# A nanobody on phosphoglycerate mutase: edits across the CDRs

## The starting design and how it sits

The target is phosphoglycerate mutase from Truepera radiovictrix, a glycolytic enzyme that interconverts 3-phosphoglycerate and 2-phosphoglycerate. The chain used here may be one domain of it.

Target sequence: MASLELWLVCHGETPWSREGRAQGQSDPPLSELGVRQAELLGRRLASTPFDEVYASDLARARYTARLALPAAEIKLDARLREMHFGAWEGKVWSSLEEDDRRALERWRQDPYRCRAPGGESYEDVLKRVSAWLTELPPSGRVIAFTHGGAVRCALYRFTGLPQGASWRFQIDTGSVTRLVIGPGGTVVSAVNDTAHLR

The binder is a nanobody of 120 residues, numbered sequentially along the chain rather than by an antibody scheme.

Starting binder sequence: DVQLVESGGGLVQPGGSLRLSCAASGDIFNIIALGWYRQAPGKQRELVATIERDGSTIYADSVKGRFTISRDNAKNTVYLQMNSLRPEDTAVYYCNAERISSGLRSSQYWGQGTLVTVSS

Predicted structure:
Amino acid sequence: MASLELWLVCHGETPWSREGRAQGQSDPPLSELGVRQAELLGRRLASTPFDEVYASDLARARYTARLALPAAEIKLDARLREMHFGAWEGKVWSSLEEDDRRALERWRQDPYRCRAPGGESYEDVLKRVSAWLTELPPSGRVIAFTHGGAVRCALYRFTGLPQGASWRFQIDTGSVTRLVIGPGGTVVSAVNDTAHLR
Amino acid sequence: DVQLVESGGGLVQPGGSLRLSCAASGDIFNIIALGWYRQAPGKQRELVATIERDGSTIYADSVKGRFTISRDNAKNTVYLQMNSLRPEDTAVYYCNAERISSGLRSSQYWGQGTLVTVSS
């Protein structure tokens, strides 16, 4: 009868987001727009109490949380990090050299099983995000500040959609995705909600 | 645990300046960030500025360009230089420390607050 309402926030914009650079577990800070996005999100969240607040320990997620929920105690958790993009990190996606471009093409065919060179696959991310999910309370309202890959892994885990379908969800910086998880199953009540950013 | 003591608040005219100080003491070894938050009457507490151990800074949009955060590691003190003050900067200003323990859990510590009043 009791359910868990889970709010997942994709961090605010960084300069690497704007440049189309692979971020992964590299740690660029929020851009000026990213700060504004987090502050706008905070206005939306002001009337909603949360029982627990989590964030990825990467700066872009941590500071999105700090700006949005400045009075909250935030539980940092490295399992909420983005996929480690390995050798691709810091490179502009559209101008990868030939070997990296071929590796990226192979990865796009099966991002859950293919690893980035020297990095992770989304199967690796799914495993660690799932471990975090099992530690959440069975009921209440929880928010986590995380990254697009982790949001997609949560959607994949709870919807039963085919593995590739999670990539069909657009997850923008500063967006909110909401799940209601209960004994009767899971309802996805919002995906990529950006209404507070307008 | 961690104790934070603010000073430097007061009454100032619009366009004026104030410098806030916050001295940290106690179990300060694992502090990763020091910062300033403020709370105006009837409003929620908001982040003003933070400074990481490595010196990198984040400012709220409303204060960027007017406020400067800095730290003195030898004194375990964080400062907020507030220039070009406006009536909307009127608030109680709180020093904040974020400390990380093993397992990447964070704890926040707060000072008692110092009142800044900007009045025409």
């Amino acid at each position: 009868m009791a359910s868990l309402e889970l709010w997942l926030v994709c961090h605010g914009e960084t300069p690497w987001s704007r440049e189309g650079r692979a971020q992964g577990q590299s740690d660029p800070p929020l851009s000026e727009l990213g700060v504004r996005q987090a502050e706008l999100l905070g206005r939306r969240l002001a009337s909603t109490p949360f029982d627990e607040v989590y964030a990825s320990d990467l700066a872009r997620a941590r500071y999105t949380a700090r700006l949005a929920l400045p009075a909250a105690e935030i539980k940092l958790d490295a399992r909420l990090r983005e996929m480690h993009f390995g050798a691709w990190e810091g490179k502009v996606w559209s101008s990868l050299e030939e070997d990296d471009r071929r590796a990226l093409e192979r990865w796009r065919q099966d991002p859950y099983r293919c690893r980035a060179p020297g990095g992770e696959s989304y199967e690796d991310v799914l495993k660690r995000v799932s471990a975090w999910l099992t530690e959440l309370p069975p009921s209440g309202r929880v928010i986590a500040f995380t990254h697009g890959g982790a949001v997609r892994c949560a959607l994949y885990r709870f919807t039963g959609l085919p593995q590739g379908a999670s990539w069909r969800f657009q997850i923008d910086t500063g967006s909110v995705t909401r799940l209601v998880i209960g004994p009767g199953g899971t309802v996805v009540s919002a995906v990529n909600d950006t209404a507070h950013l307008r | 645990d961690v104790q934070l003591v603010e000073s430097g608040g007061g009454l100032v005219q619009p366009g004026g300046s104030l410098r806030l100080s916050c001295a940290a003491s106690g179990d300060i070894f694992n502090i990763i960030a020091l910062g300033w938050y403020r709370q105006a009457p009837g409003k929620q507490r908001e982040l003003v500025a933070t400074i990481e151990r490595d010196g990198s800074t984040i400012y709220a949009d409303s204060v960027k360009g007017r406020f400067t955060i800095s730290r003195d590691n030898a004194k375990n003190t964080v400062y907020l230089q507030m220039n070009s003050l406006r009536p909307e900067d009127t608030a109680v200003y709180y020093c904040n420390a974020e400390r990380i323990s093993s397992g990447l859990r964070s704890s926040q510590y707060w000072g008692q607050g110092t009142l800044v009043t900007v009045s025409s």

Every structure and every effect on binding described here is computed; none has been measured.

In the modelled complex, the binder lies across target helices and the loops beside them. From its framework, Y37 rests on target P70, L47 covers R66 and L67, and K64 forms a salt bridge with E32. In CDR2, T50 and E52 both hydrogen-bond to Y63, E52 also pairs with R62, and I58 packs against Y63. CDR3 supplies E98, in a salt bridge with R66, and Q108, hydrogen-bonded to the same arginine. I100 and S106 sit on L76, L104 sits on A78, and the S106 side chain also hydrogen-bonds to the backbone of I74.

## Y59→F with S107→L

This variant carries two swaps. Y59, in CDR2, only grazes target V35, and S107, in CDR3, lies lightly against E73. Both swaps remove a hydroxyl, and S107→L also puts a greasy side chain near an acid.

Together they are expected to reduce affinity. The model does not settle on a placement for the variant, so no new contacts can be read. A poor match between leucine and charged E73 may contribute, but the two swaps cannot be separated. The parent sequence stays as it was.

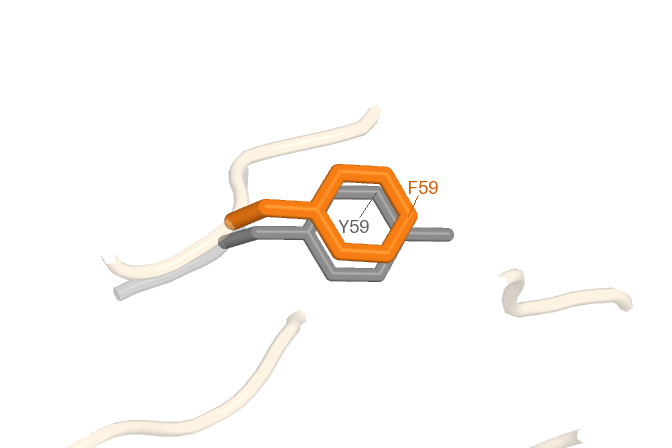
Close-up of Y59→F, with the old side chain in gray and the new one in orange; target residues are colored blue in these views, but none is close enough to be drawn here. In every panel, a dashed line is a polar contact in that particular model; some don't hold up in repeat predictions, and the text doesn't count them.

## R105→F

R105 is a CDR3 residue with no lasting contact to the target in the parent sequence. The swap replaces a long, positively charged side chain with a flat, aromatic one.

The variant is predicted to bind less well than the parent sequence, which is kept. F105 has no dependable modelled position, and since R105 had no clear partner to lose, the contacts do not explain the result.

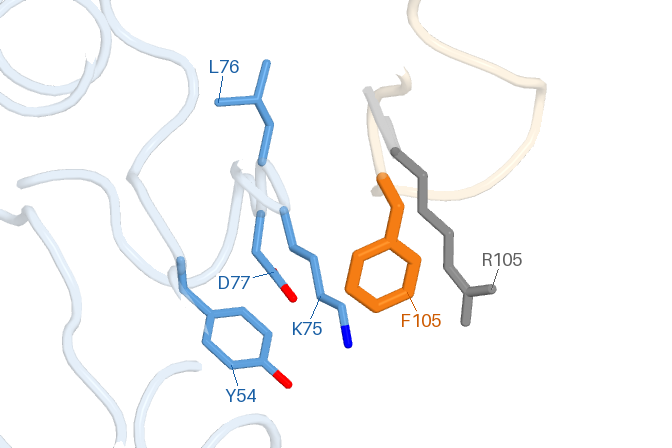
Close-up of R105→F, with target residues Y54, K75, L76 and D77.

## S106→G

The CDR3 residue S106 packs on target L76, and its side chain hydrogen-bonds to the backbone of I74. Glycine has no side chain to do either job.

Affinity is expected to fall, and the swap is not carried forward. The variant's placement is too uncertain to show what G106 does. Loss of the serine's hydrogen bond is a plausible reason.

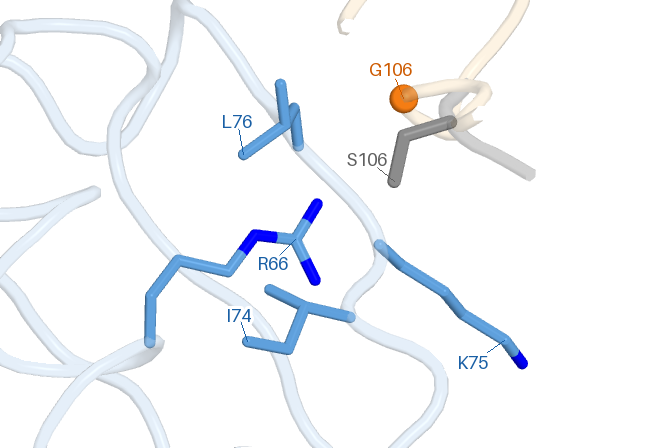
Close-up of S106→G, with target residues R66, I74, K75 and L76.

## Q108→Y

Near the end of CDR3, Q108 packs along target R66 and hydrogen-bonds to it. Tyrosine is larger and aromatic, and has a hydroxyl in place of the amide.

This variant, too, is expected to reduce affinity, leaving the parent sequence unchanged. No reliable contacts can be assigned to Y108. The likely cost is the amide's polar pairing with R66, which tyrosine may not reproduce.

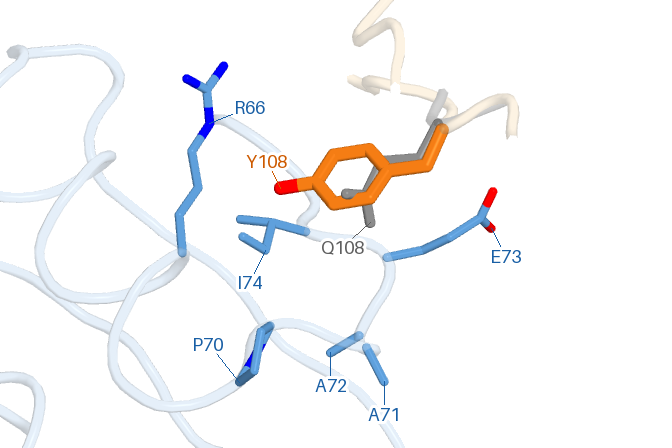
Close-up of Q108→Y, with target residues R66, P70, A71, A72, E73 and I74.

## L104→F

L104 lies in the middle of CDR3 and packs on target A78, a small residue. Phenylalanine keeps the hydrophobic character but adds bulk.

The prediction is reduced affinity, and L104 remains. The model gives no trustworthy position for F104. Extra size beside A78 may be hard to accommodate.

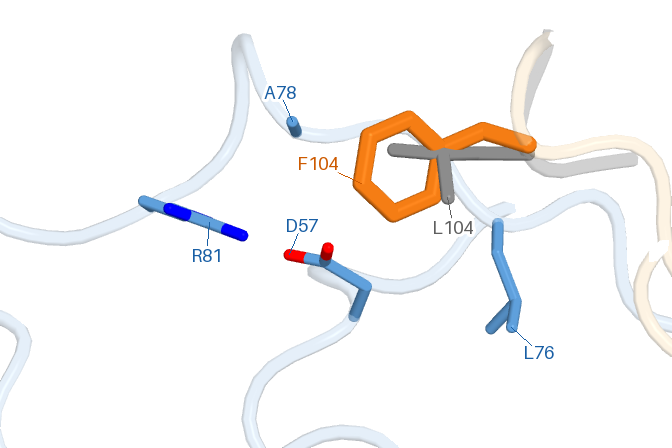
Close-up of L104→F, with target residues D57, L76, A78 and R81.

## S106→T

Here S106 is swapped again, starting from the same contacts: packing on target L76 and a side-chain hydrogen bond to the backbone of I74. Threonine keeps the hydroxyl and adds a methyl group.

Even this conservative change is expected to reduce affinity, so serine stays. The pose is again unresolved. The added methyl may crowd the site, though no modelled contact confirms it.

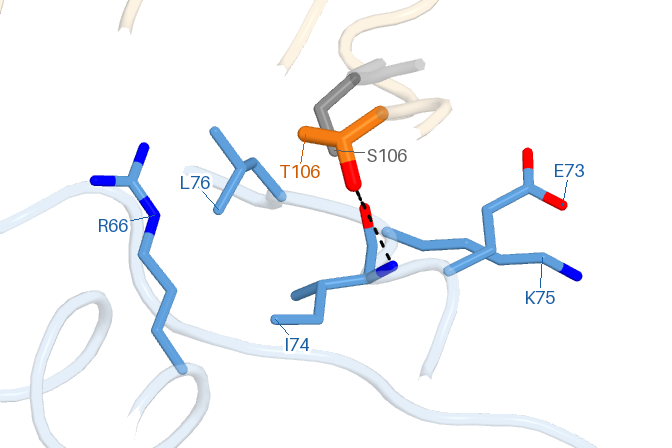
Close-up of S106→T, with target residues R66, E73, I74, K75 and L76.

## L104→G

This swap returns to L104 and its packing on target A78, now removing the side chain altogether.

The variant is expected to enhance affinity, and G104 enters the parent sequence. The new residue makes only light contact with L76, while Q108 loses its hydrogen bond to R66. The improvement therefore does not come from added contacts. Taken with the result for phenylalanine, it suggests that bulk at 104 is a burden.

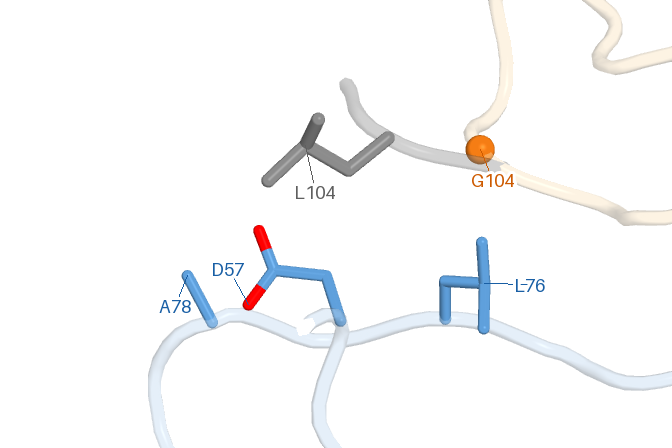
Close-up of L104→G, with target residues D57, L76 and A78.

## E98→D with S106→N

In the G104 parent sequence, E98 packs on target R66 and forms a salt bridge with it. S106 still packs on L76, but its hydrogen bond with I74 now runs backbone to backbone. The variant shortens the acid at 98 and puts a larger polar side chain at 106.

The pair is expected to reduce affinity, and neither swap is kept. No contacts can be read with confidence for D98 or N106. The shorter acid may reach R66 less well, but this variant cannot say which swap matters.

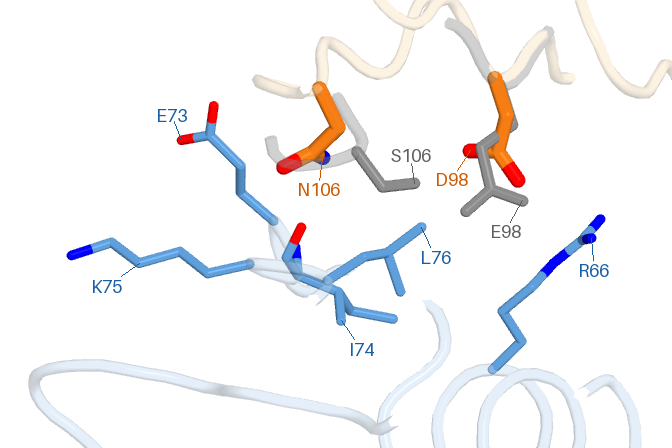
Close-up of S106→N and E98→D, with the variant laid onto the earlier design's pose and target residues R66, E73, I74, K75 and L76.

## S106→G, with G104 in place

The same swap is now made beside G104. S106 starts with its packing on target L76 and its backbone-to-backbone hydrogen bond with I74.

This time affinity is expected to rise by a large margin, and G106 joins the parent sequence. G106 itself only brushes L76, but the whole pose shifts. L47 now packs on Y63, and E98 gains a salt bridge with R62. In exchange, Y37 leaves P70, Q108 loses a hydrogen bond to the backbone of A72, and E52 comes near the like-charged D27. A second small, flexible residue may let CDR3 settle differently; with L104 present, the same swap was predicted to hurt.

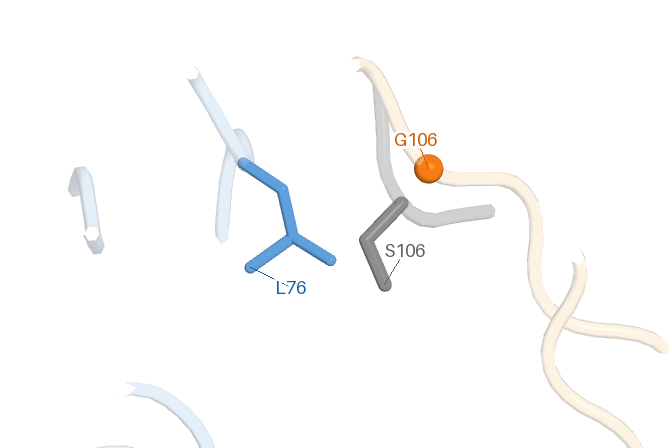
Close-up of S106→G, with the old binder laid onto the new pose and target residue L76.

## I58→L

I58, in CDR2, packs on target L30 and Y63. Leucine is the same size and equally hydrophobic, but branches differently.

Predicted affinity is essentially unchanged, and I58 stays. L58 keeps both contacts and adds V35 and L67, while T50 loses its hydrogen bond to Y63. The extra hydrophobic contact and the lost polar one may roughly cancel.

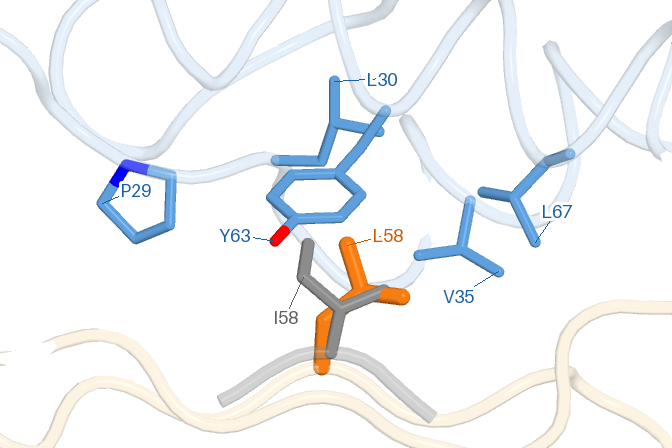
Close-up of I58→L, with target residues P29, L30, V35, Y63 and L67.

## T50→N with G106→H

T50, in CDR2, packs on target Y63 and hydrogen-bonds to it, while G106 only skims L76. The variant enlarges both residues, most markedly at 106.

A large loss of affinity is expected, and the parent sequence stands. Neither new side chain has a dependable placement. Histidine's bulk at 106 is a reasonable suspect, but the swaps were not tested apart.

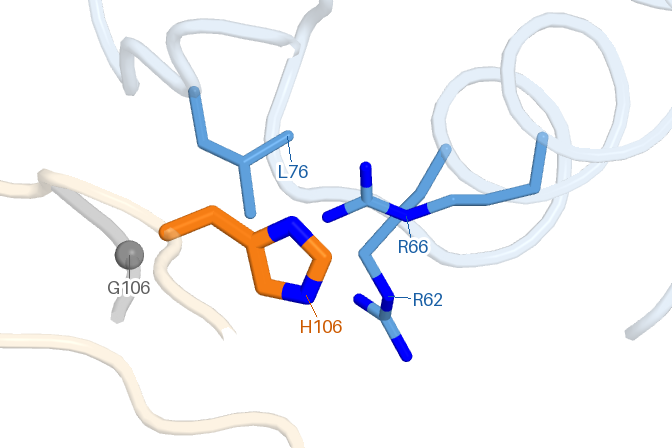
Close-up of G106→H, with the variant laid onto the earlier design's pose and target residues R62, R66 and L76.

## I32→Y

I32, in CDR1, touches target R62 only lightly. Tyrosine offers a larger aromatic surface and a hydroxyl.

The variant is expected to reduce affinity severely, so I32 remains. Yet Y32 gains visible contacts: it hydrogen-bonds to D27 and packs on R62. The contacts do not explain the drop, a reminder that a longer contact list need not mean a better predicted binder.

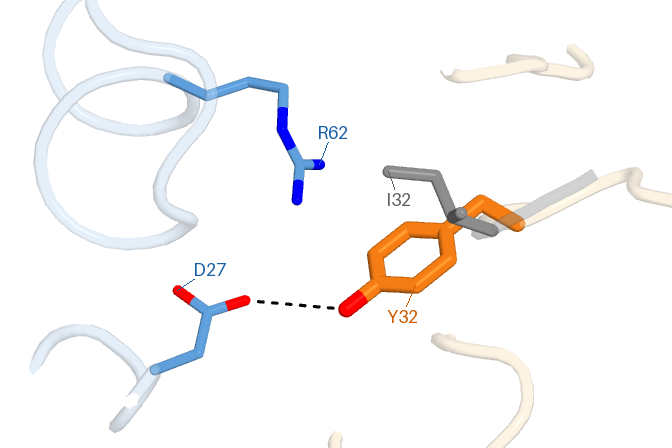
Close-up of I32→Y, with target residues D27 and R62.

## Q108→P

In the current parent sequence, Q108 again packs on target R66 and hydrogen-bonds to it. Proline is rigid and has no polar side-chain group.

Affinity is predicted to drop sharply, and glutamine is retained. P108 merely grazes E73. Elsewhere, I32 packs on R62, Y37 hydrogen-bonds to R66 and E46 packs on P70, but L47 leaves Y63 and G103 loses its backbone-to-backbone hydrogen bond with A78. As with tyrosine, the likely problem is losing the glutamine's polar contact with R66.

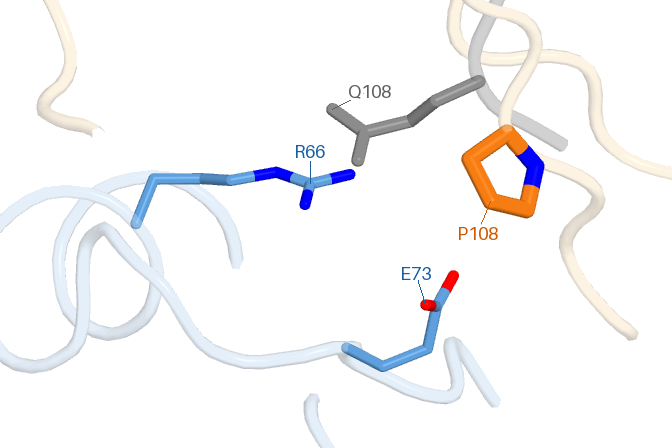
Close-up of Q108→P, with target residues R66 and E73.

## E52→T

E52, in CDR2, forms a salt bridge with target R62 and both packs on and hydrogen-bonds to Y63, despite sitting near the like-charged D27. Threonine is shorter and neutral.

This swap is expected to reduce affinity greatly, and E52 is kept. T52 holds no lasting contact with the target, and a new hydrogen bond from E98 to Y63 does not make up for it. Losing the negative charge opposite R62 is the likely reason.

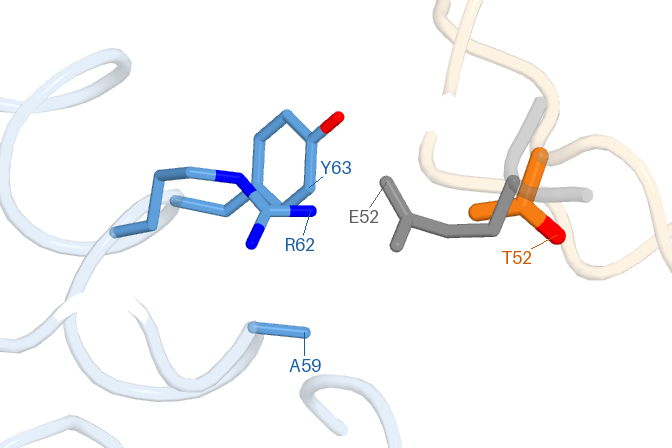
Close-up of E52→T, with target residues A59, R62 and Y63.

## E98→D

E98 now forms salt bridges with both R62 and R66 of the target and packs on R62. Aspartate keeps the charge on a shorter side chain.

Much weaker binding is predicted, so the parent sequence does not change. D98 retains both salt bridges but loses the packing on R62. Around it, Q108 loses its hydrogen bond to R66, the D61 backbone loses its bond to E39, and the backbone bond to A78 passes from G103 to G104. New contacts from I100 to D57 and from R105 to E135 do not compensate. Charge alone seems insufficient; glutamate's extra length probably matters.

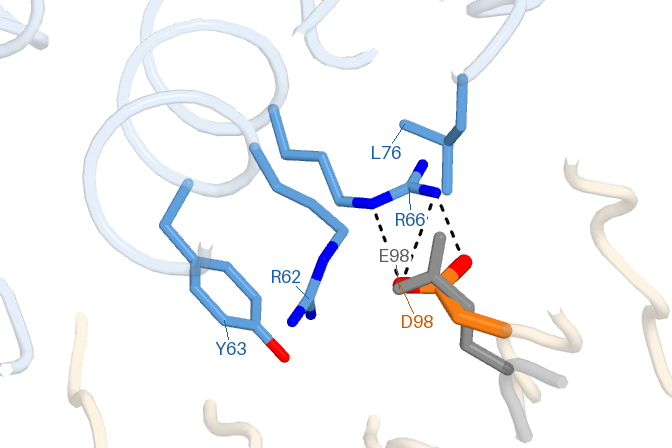
Close-up of E98→D, with target residues R62, Y63, R66 and L76.

## I32→N with I58→L

This variant changes CDR1 and CDR2 together. I32 lightly touches target R62, and I58 packs on L30 and Y63.

The pair is expected to enhance affinity, and both swaps are carried forward. N32 makes no lasting contact. L58 packs on L30, V35, Y63 and L67, while T50 again loses its hydrogen bond to Y63. Since I58→L alone was roughly neutral, N32 may help, perhaps because a polar residue suits a position with so little contact; it was not tested alone.

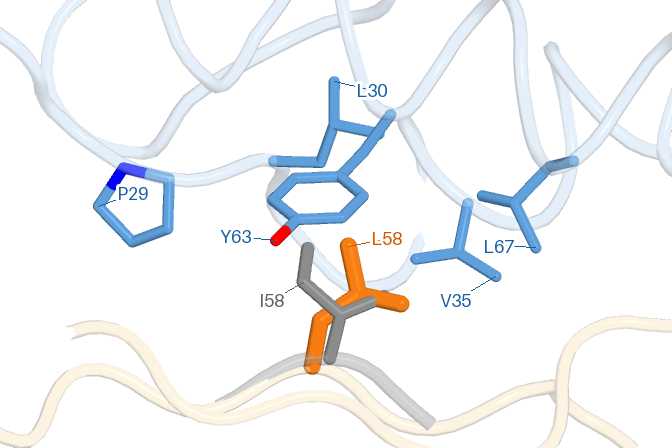
Close-up of I58→L, with target residues P29, L30, V35, Y63 and L67.

## A33→F with G103→N

A33, in CDR1, sits lightly against target Y63, and G103, in CDR3, shares a backbone-to-backbone hydrogen bond with A78. Both swaps add bulk.

The expected result is a large loss of affinity, and the parent sequence is retained. F33 does pack on Y63, and T50 regains its hydrogen bond there. But N103 only grazes A78, its backbone bond gone, and E98 loses its salt bridge with R62. Those polar losses may outweigh the aromatic contact, though the swaps cannot be judged separately.

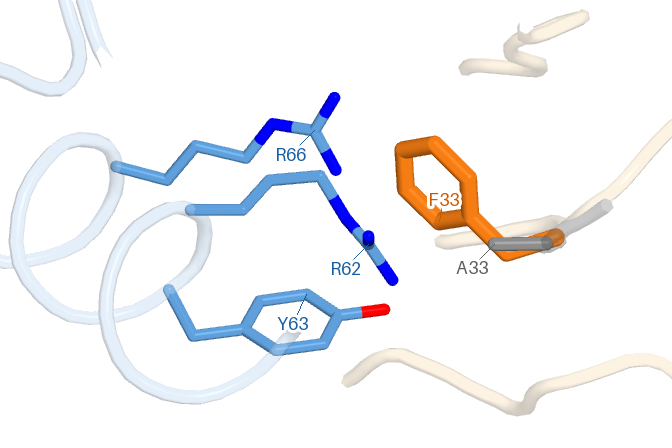
Close-up of A33→F, with target residues R62, Y63 and R66.

## L58→I with G104→H

L58 packs on target L30, V35, Y63 and L67, and G104 shares a backbone-to-backbone hydrogen bond with D77. The variant restores isoleucine at 58 and places a sizeable side chain at 104.

Affinity is expected to fall steeply, and neither swap is kept. I58 contacts only L30 and Y63. H104 hydrogen-bonds to D57 and R81 and packs on D57 and A78, and T50 regains its bond to Y63, but G103 loses its backbone bond with A78. Bulk at 104 is the likelier cause, given the near-neutral exchange at 58 seen earlier, but this pair does not prove it.

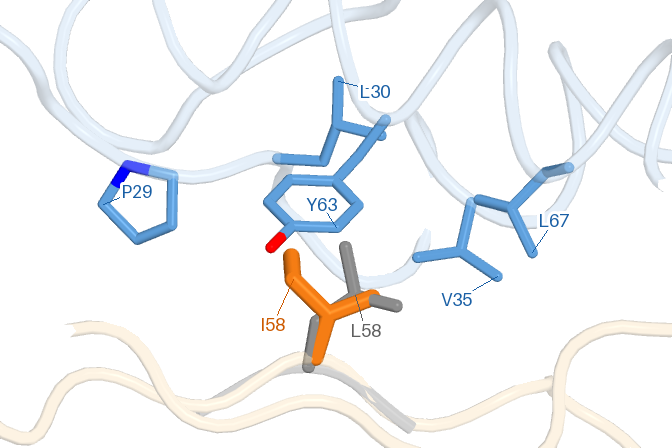
Close-up of L58→I, with target residues P29, L30, V35, Y63 and L67.

## The best design overall

The best predicted design carries I32→N, I58→L, L104→G and S106→G, and its expected affinity is far better than that of the starting design.

Final binder sequence: DVQLVESGGGLVQPGGSLRLSCAASGDIFNINALGWYRQAPGKQRELVATIERDGSTLYADSVKGRFTISRDNAKNTVYLQMNSLRPEDTAVYYCNAERISSGGRGSQYWGQGTLVTVSS

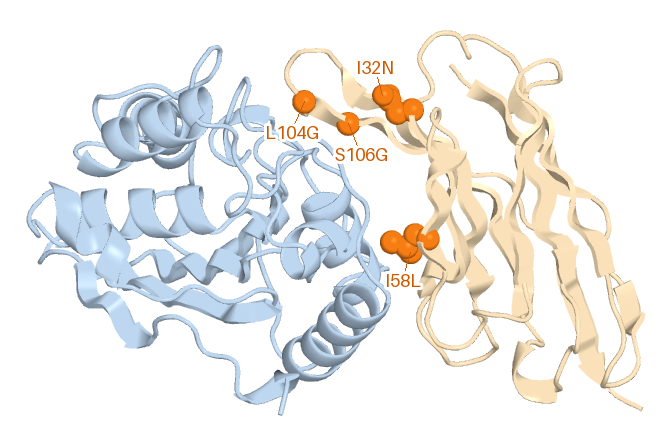
The whole final complex, with the target in pale blue, the binder in pale orange, and the side chains that differ from the start shown as orange spheres.

## What this target wants from a binder

The predictions favor acids facing the target's R62 and R66. Glutamate at 52 and 98 fills that role: a neutral threonine at 52 is costly, and aspartate at 98 is too, even with its salt bridges kept. Position 108 favors glutamine, whose polar side chain meets R66; tyrosine and proline both fare worse.

Around L30, V35, Y63 and L67, the surface accepts a medium-sized hydrophobic residue at 58. Leucine reaches more of it than isoleucine, though that swap alone changes little. Framework residues L47 and K64, the latter paired with E32, also support the final pose, but neither was varied.

Near L76, D77 and A78, the predictions favor a slim CDR3. Glycine at 104 does better than leucine, and the larger phenylalanine and histidine fare poorly, the latter tested only in a pair. Glycine at 106 helps only once 104 is also glycine. G103 is probably best left alone, since its backbone meets A78, but its one swap came with another. R105 also merits keeping: it pairs with D77 in the final model, and phenylalanine there was unfavorable.

At 32, avoid tyrosine, however attractive its contacts look; asparagine is promising but untested alone. Above all, the predictions favor keeping the charged and polar anchors and avoiding added bulk in the middle of CDR3.